Q: The target is Gin, the inhibitor of sigma-G from Bacillales.

Target sequence: MTSIIDRMISINNYKNKVKWCVICDQGWVEILKEAKSNKLILCCSECESTWEHPNYVHNAEKASSTDELLVEPDDDEIKHWEKYIIER

Starting nanobody, numbered sequentially along the chain: EVQLVESGGGLVQPGGSLRLSCAASGFTLNKNIMAWFRQAPGKEREGVSGIWVPDGITYYADSVKGRFTISSDNAKNTVYLQMNSLRPEDTAVYYCARSSRRIFRIYDESFYDYWGKGTLVTVSS

Here is the predicted structure of the unmutated complex.
């Protein structure tokens, strides 16, 4: 990856996109990680609605919220959910 | 009204140290991400360090890791940046910023909703 491509990825702010948010219609639902529990979670980067599994992100009624700090997971941590990630 | 007031900047020789302070008012630190950004002349503003105040979880840009330390004092509602082993490349205006978001992205200015006016740090012989 050249530095130009790395800067473009950083500017976009969305790395592990799963679905356009059905709650706010303003951002992408991404795979993130709860900093304390290390549990993977789906979260809209704009409205911060959360889901427990990628299969549920189309369902607004299964959306929730969290009090935990969310951080970006490592590529190794999300390996079993890579199939849910749409175009990077 | 939310306000962030930076202080502690100044002129220092290479290899020296400074401690920056960010006094917060209008909110309590303990539910926020607090961060330091810096902007050198002619360059874009860049993230330096951040802290999730409730748990003390910290992050640092690679260029400052091992030299800078972010901390907070909830009783004084103040965030600090201890800067050691300063280099001429660290010359910049340093800004304190706040985010009420849950997502920690130190590199992305758009995640921060309040900013101080900055304090100048000059590292020069």
């Amino acid at each position: 990856m050249t530095s130009i491509i790395d800067r473009m990825i950083s500017i976009n702010n969305y790395k592990n996109k799963v679905k356009w948010c059905v709650i706010c219609d303003q951002g992408w639902v991404e795979i993130l990680k709860e900093a304390k529990s290390n549990k993977l979670i789906l979260c809209c980067s704009e409205c911060e609605s959360t889901w427990e599994h990628p299969n549920y992100v189309h369902n607004a009624e299964k959306a929730s919220s969290t009090d935990e700090l969310l951080v970006e997971p490592d590529d190794d941590e999300i390996k079993h959910w890579e199939k849910y990630i749409i175009e990077r | 009204e939310v306000q962030l007031v930076e202080s502690g900047g100044g002129l220092v020789q290479p290899g020296g140290s400074l401690r920056l302070s960010c006094a917060a008012s209008g909110f309590t630190l303990n539910k926020n991400i607090m961060a330091w950004f810096r902007q050198a002349p002619g360059k874009e503003r860049e993230g330096v360090s951040g802290i999730w105040v409730p748990d003390g979880i910290t992050y640092y840009a690679d260029s400052v890791k091992g030299r800078f330390t972010i901390s907070s004092d909830n009783a004084k509602n103040t965030v600090y940046l201890q800067m050691n082993s300063l280099r001429p490349e660290d010359t910049a205006v340093y800004y304190c910023a706040r985010s009420s978001r849950r997502i920690f992205r130190i590199y992305d200015e758009s995640f921060y909703d309040y900013w101080g006016k900055g304090t100048l740090v000059t590292v020069s012989s």

All structures and binding outcomes here are computed predictions, not measurements.

The first variant is Arg101Tyr + Arg105Lys, in the nanobody's CDR3. What happens?

A: Arg101 hydrogen-bonds to the target's Ser45 backbone and rests against Glu48, while Arg105 bonds to its Asn13 backbone and forms salt bridges with Glu30 and Glu72. The variant is predicted to bind worse, so the start remains the working design. Lys105 keeps both bridges, and Tyr101 reaches the target's Arg7, but both backbone bonds disappear, a possible cause.

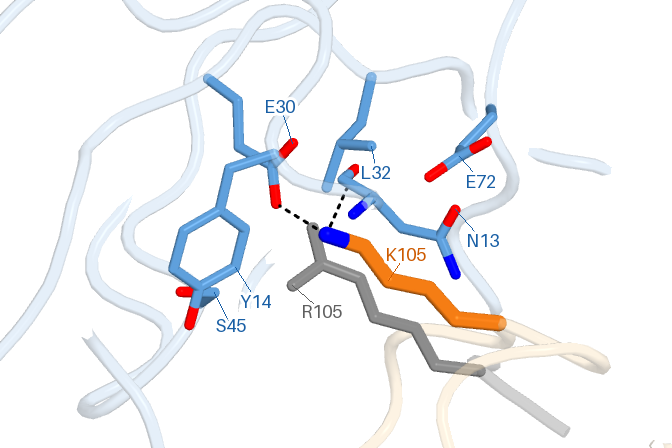
Arg105Lys near the target's Asn13, Glu30 and Glu72, with the old side chain gray, the new one orange and target residues blue. The close-ups each come from a single predicted structure, whose polar contacts are dashed; only those that persist from model to model count as bonds in the text.

Q: What about Arg101Ser + Arg102Tyr?

A: Besides Arg101, this replaces its neighbor, which meets the target's Glu48 and Leu70 through its backbone and forms a salt bridge with Asp67. Predicted binding is worse, and the pair is dropped. Tyr102 keeps the backbone bonds but loses the bridge, and Ser101 bonds to Glu48 instead of Ser45. Removing two positive charges probably suits this acidic surface poorly.

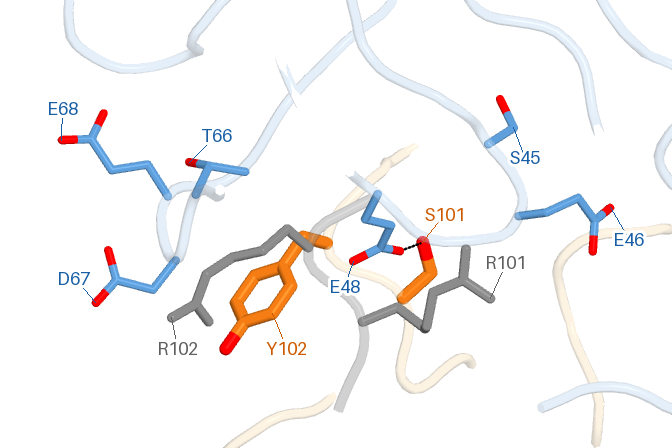
Arg101Ser + Arg102Tyr beside the target's Ser45, Glu48 and Asp67.

Q: And Arg105Lys + Asp108Val?

A: Both original CDR3 residues hydrogen-bond to the target's Asn13. This variant is predicted to bind better and becomes the working design. Lys105 holds the Asn13 backbone and both glutamates, while Val108 simply leans on Asn13. Shedding a negative charge near an acidic target may help, though neither replacement is tested alone.

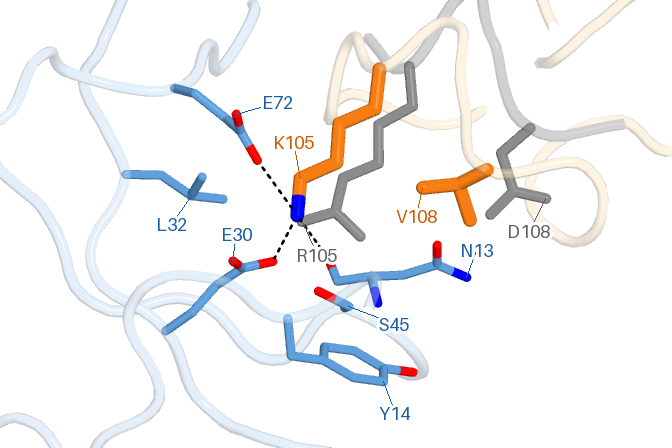
Arg105Lys + Asp108Val with the target's Asn13, Glu30 and Glu72.

Q: How does Ile33Tyr + Tyr107His fare?

A: Ile33, in CDR1, lies against the target's Leu69, and Tyr107, in CDR3, contacts and hydrogen-bonds to its Glu72. The prediction is much worse binding, so neither replacement stays. Tyr33 still meets Leu69, but the nanobody's Phe104 no longer does, and His107 makes no lasting contact. Crowding around Leu69 and losing the Glu72 bond could both contribute.

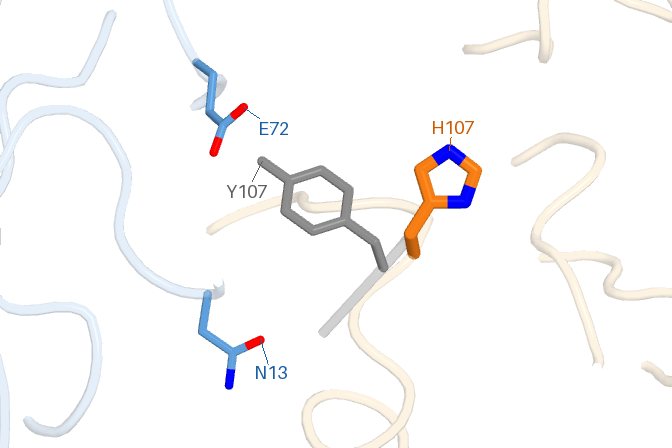
Tyr107His near the target's Asn13 and Glu72.

Q: What does Arg102Lys do alone?

A: In the working design, Arg102 lies against the target's Glu48 and Asp67, with its backbone bonded to Glu48 and Leu70. Predicted binding is about the same, and arginine stays. Lysine preserves these contacts and adds one with Thr66, suggesting that either long, positive side chain serves.

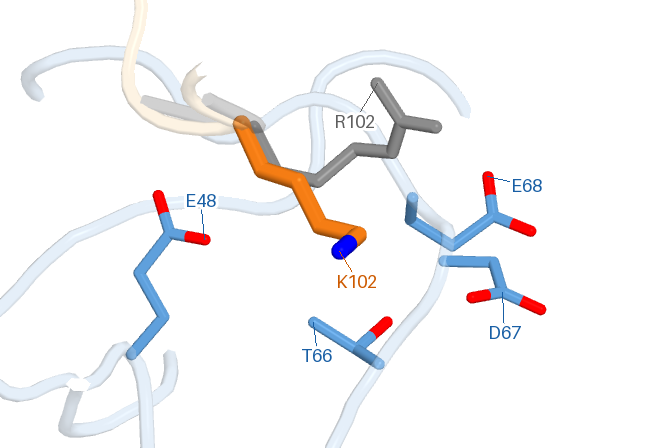
Arg102Lys among the target's Glu48, Thr66 and Asp67.

Q: What about Arg101Asn + Ile103Met?

A: Arg101 here also has a salt bridge to the target's Glu46, and Ile103 nestles among its Leu32, Cys43, Ser45 and Leu70. The variant is predicted to bind far worse and is discarded. No reliable bound arrangement emerges, so the new contacts cannot explain the result.

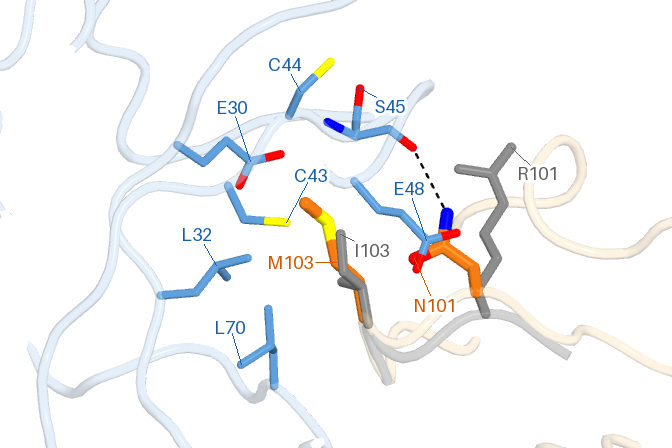
Arg101Asn + Ile103Met with the target's Leu32, Cys43, Ser45, Glu48 and Leu70.

Q: And Ile103Met + Val108Gln?

A: Ile103 fills that largely nonpolar pocket, and Val108 touches the target's Asn13. Much worse binding is predicted, leaving the working design unchanged. Met103 misses the target's Leu70, Gln108 only grazes the surface, and the nanobody's Lys105 and Tyr107 lose their bonds to Glu72. Unbranched methionine may seat the loop differently, though glutamine could share the blame.

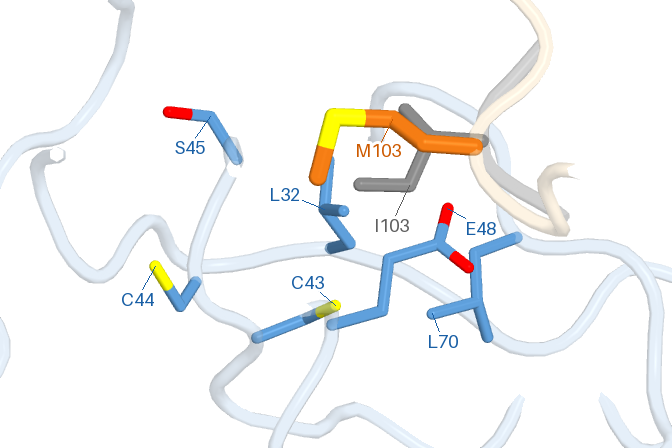
Ile103Met among the target's Leu32, Cys43, Ser45 and Leu70.

Q: What happens with Phe111Tyr?

A: Phe111, late in CDR3, rests on the target's Ser45. Tyrosine is predicted to bind better and joins the working design. It only brushes Ser45 here, which does not explain the gain. In later models it hydrogen-bonds to that residue's backbone, so the added hydroxyl may be responsible.

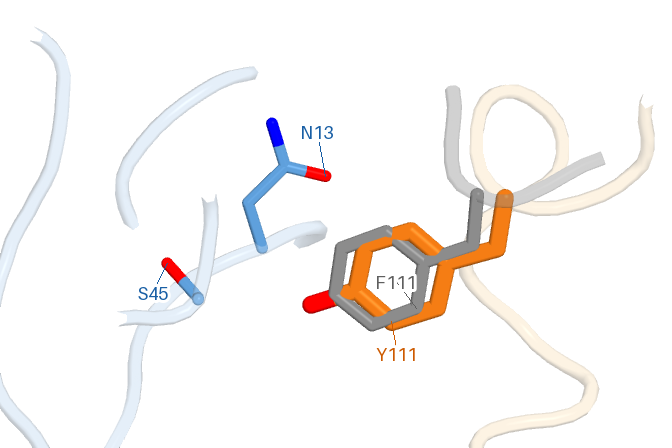
Phe111Tyr near the target's Asn13 and Ser45.

Q: How about Trp52Tyr + Lys105Arg?

A: Trp52, in CDR2, contacts the target's Leu69, while Lys105 engages its Asn13, Glu30 and Glu72. Predicted binding is better, and both replacements are carried forward. Tyr52 still meets Leu69, and Arg105 keeps both salt bridges without the Asn13 bond. These contacts offer no clear reason for the gain, nor show which replacement supplies it.

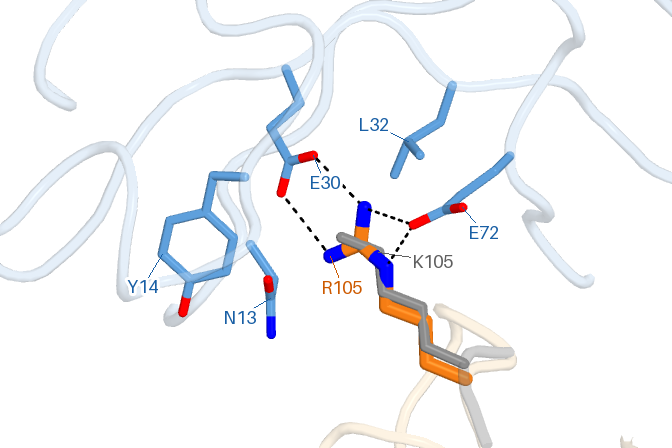
Lys105Arg with the target's Asn13, Glu30 and Glu72.

Q: What does Ile33Leu do?

A: Ile33 sits against the target's Leu69. Its isomer is predicted to bind far worse, so isoleucine stays. Leu33 has no stable target contact, and the nanobody's Arg101 and Ile103 lose bonds to the target's Glu46 and Glu48. Isoleucine's shape, branched close to the backbone, probably both reaches Leu69 and supports CDR3.

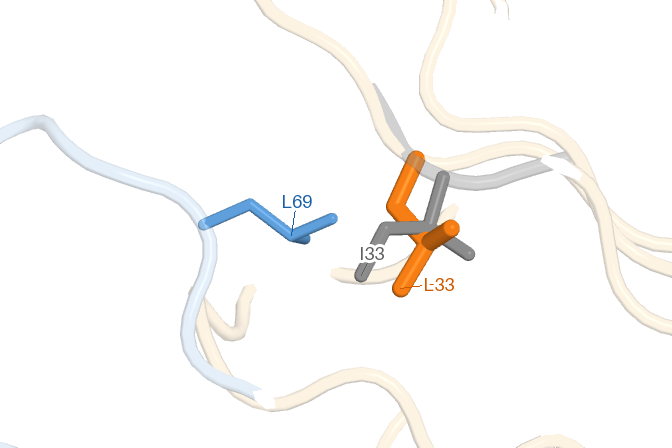
Ile33Leu beside the target's Leu69.

Q: And Arg105Tyr + Tyr107Phe?

A: Arg105 pairs with the target's Glu30 and Glu72, and Tyr107 touches its Asn13 and bonds to Glu72. The variant is predicted to bind much worse and is set aside. Tyr105 hydrogen-bonds to Glu30 and touches Leu32 and Glu72, but Phe107 loses its hold. The glutamates probably miss the positive charge, the hydroxyl at 107, or both.

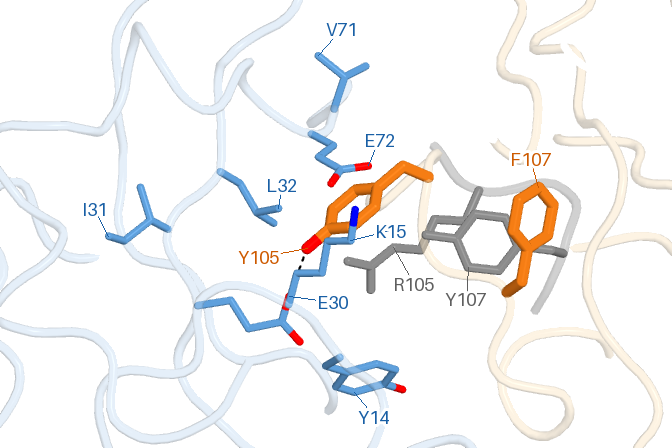
Arg105Tyr + Tyr107Phe near the target's Glu30, Leu32 and Glu72.

Q: What about Tyr59Arg + Ser100Arg?

A: Neither Tyr59 in CDR2 nor Ser100 in CDR3 consistently touches the target in the working design. The pair is predicted to bind better, and both are kept. Arg59 lies against the target's Val71, while Arg100 has no regular partner. The new contact may help, as may general attraction to the acidic surface.

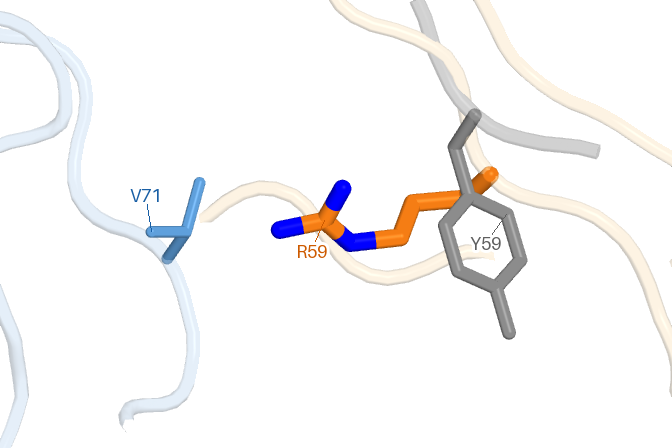
Tyr59Arg beside the target's Val71.

Q: How does Arg101Tyr + Tyr111Trp fare?

A: Both current residues hydrogen-bond to the target's Ser45 backbone, and Arg101 also bonds to its Glu46 backbone. Predicted binding is far worse, so both remain. Tyr101 bonds to Glu46 and Trp111 contacts Tyr14 and Ser45, but neither bonds to Ser45. The nanobody's Ile103 also loses the target's Cys43 and Glu48, suggesting that the rings displace the loop.

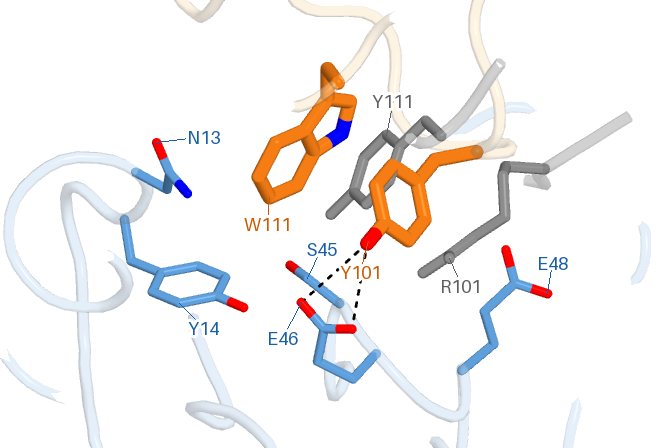
Arg101Tyr + Tyr111Trp with the target's Tyr14, Ser45 and Glu46.

Q: What happens with Asp55Ser + Phe104Leu?

A: Asp55, in CDR2, only skims the target's Lys36. Phe104, in CDR3, covers its Leu69 and Val71 and bonds backbone to backbone with Leu70. This variant is predicted to bind worse and is dropped. Ser55 has no lasting contact, and Leu104 retains only the backbone bond. Leucine is probably too small to cover both nonpolar residues, though its effect is not isolated.

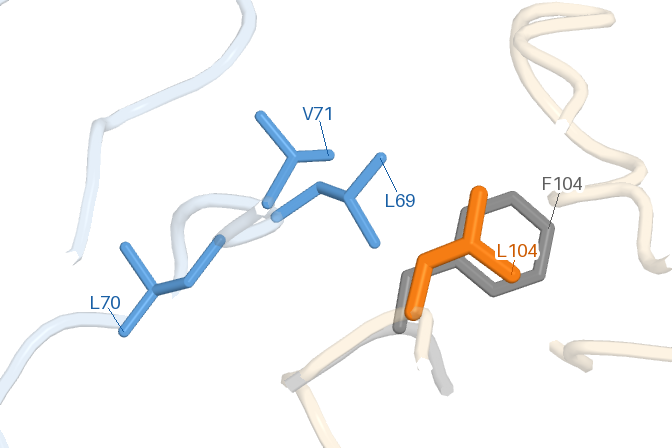
Phe104Leu beside the target's Leu69, Leu70 and Val71.

Q: And Ile103Leu + Arg105Tyr?

A: Ile103 occupies the pocket by the target's Leu32, Cys43 and Leu70, and Arg105 bridges its Glu30 and Glu72. The prediction is much worse binding, and the working design stands. Leu103 misses Leu70, Tyr105 trades the salt bridges for a hydrogen bond to Glu30, and the nanobody's Tyr107 releases Glu72. Poorer fit and lost charge may compound.

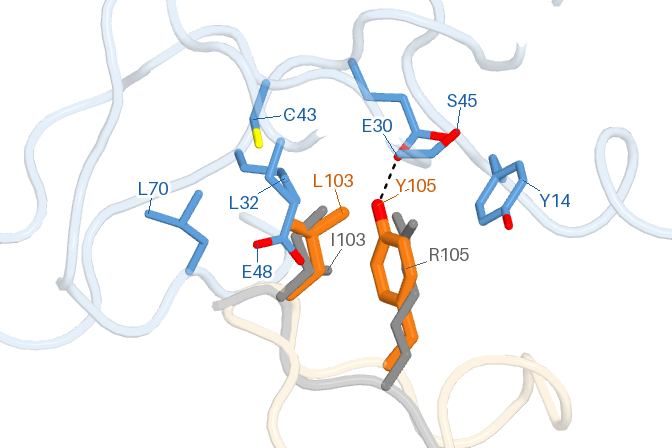
Ile103Leu + Arg105Tyr with the target's Glu30, Leu32, Cys43 and Leu70.

Q: What about Ile57Asn + Ile103Leu?

A: Ile57, in CDR2, touches the target's Leu69, and Ile103 sits in its pocket. The pair is predicted to bind worse and is not kept. Asn57 still meets Leu69, though a polar amide likely suits it less. Leu103 reaches the target's Leu70 this time but misses Cys43, again hinting at an incomplete fit.

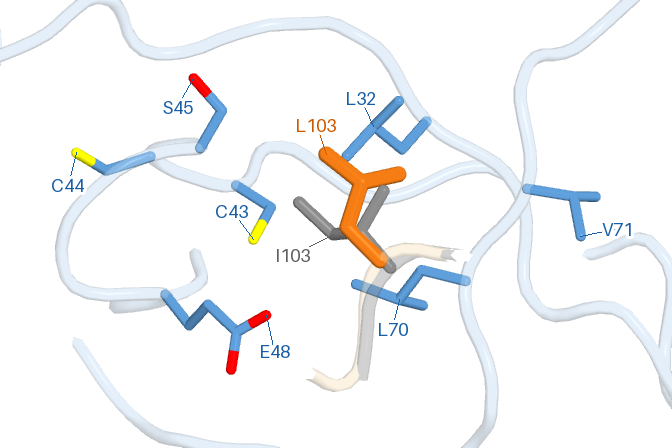
Ile103Leu among the target's Leu32, Cys43, Ser45 and Leu70.

Q: How does Arg101His + Tyr111Asp do?

A: Arg101 and Tyr111 share the target's Ser45 backbone as a bonding partner. Far worse binding is predicted, so neither changes. His101 only rests on the target's Glu48, and Asp111 makes no stable contact. The nanobody's Arg100 picks up Ser45 and Glu46, apparently not enough to offset the lost bonds and an added negative charge.

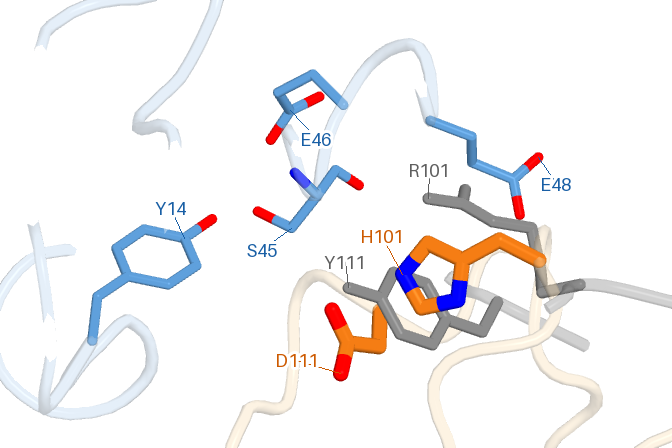
Arg101His + Tyr111Asp near the target's Ser45, Glu46 and Glu48.

Q: And Arg101Asn + Val108Arg?

A: Arg101 bonds to the target's Ser45 and Glu46 backbones, while Val108 hardly touches its Tyr14. The variant is predicted to bind much worse and is discarded. Asn101 keeps only the Ser45 bond, Arg108 bonds to the target's Asn12 backbone, and the nanobody's Ile103 loses Cys43 and Glu48. New salt bridges form nearby, but seemingly cannot make up for a shifted loop.

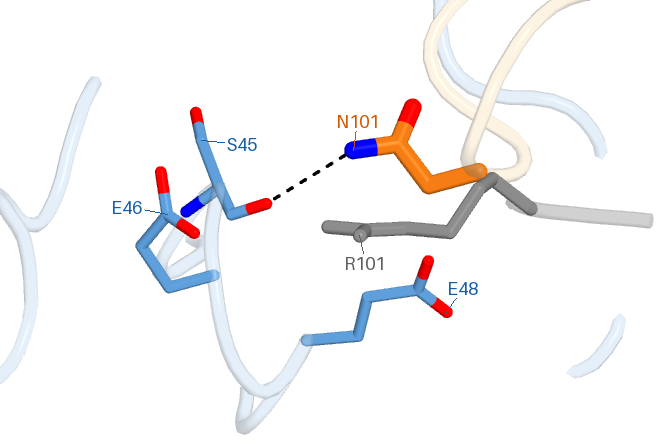
Arg101Asn beside the target's Ser45, Glu46 and Glu48.

Q: Which design comes out best?

A: The working design, which differs from the start by Trp52Tyr + Tyr59Arg + Ser100Arg + Asp108Val + Phe111Tyr. It is predicted to bind far better than the start, with a confidently modelled interface.

Final sequence: EVQLVESGGGLVQPGGSLRLSCAASGFTLNKNIMAWFRQAPGKEREGVSGIYVPDGITRYADSVKGRFTISSDNAKNTVYLQMNSLRPEDTAVYYCARSRRRIFRIYVESYYDYWGKGTLVTVSS

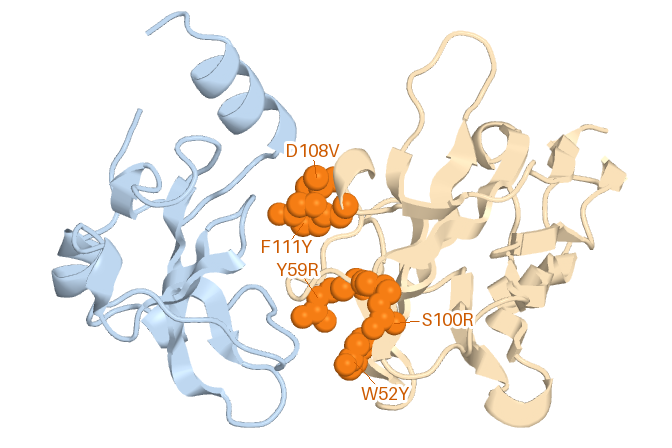
The whole final complex, with the target pale blue, the nanobody pale orange and side chains that differ from the start as orange spheres.

Q: What does this target want from a binder?

A: The predictions favor a positively charged CDR3 with closely fitted nonpolar residues at its center. Ile103 fills the pocket by the target's Leu32, Cys43 and Leu70. Phe104 covers its Leu69 and Val71, helped at Leu69 by the nanobody's Ile33, Tyr52 and Ile57 and at Val71 by Arg59.

Around that core, they favor arginine at 101 for the target's Ser45 and Glu46 backbones, arginine or lysine at 102 beside its Glu48 and Asp67, and a positive side chain at 105 for its Glu30 and Glu72. Tyrosines at 107 and 111 offer hydrogen bonds to the target's Glu72 and Ser45.

They disfavor reshaping Ile33 or Ile103, replacing Arg101, neutralizing 105, shrinking Phe104 and giving up either of those tyrosines. Among these warnings, only the one for Ile33 rests on a single replacement; the others are inferred from pairs.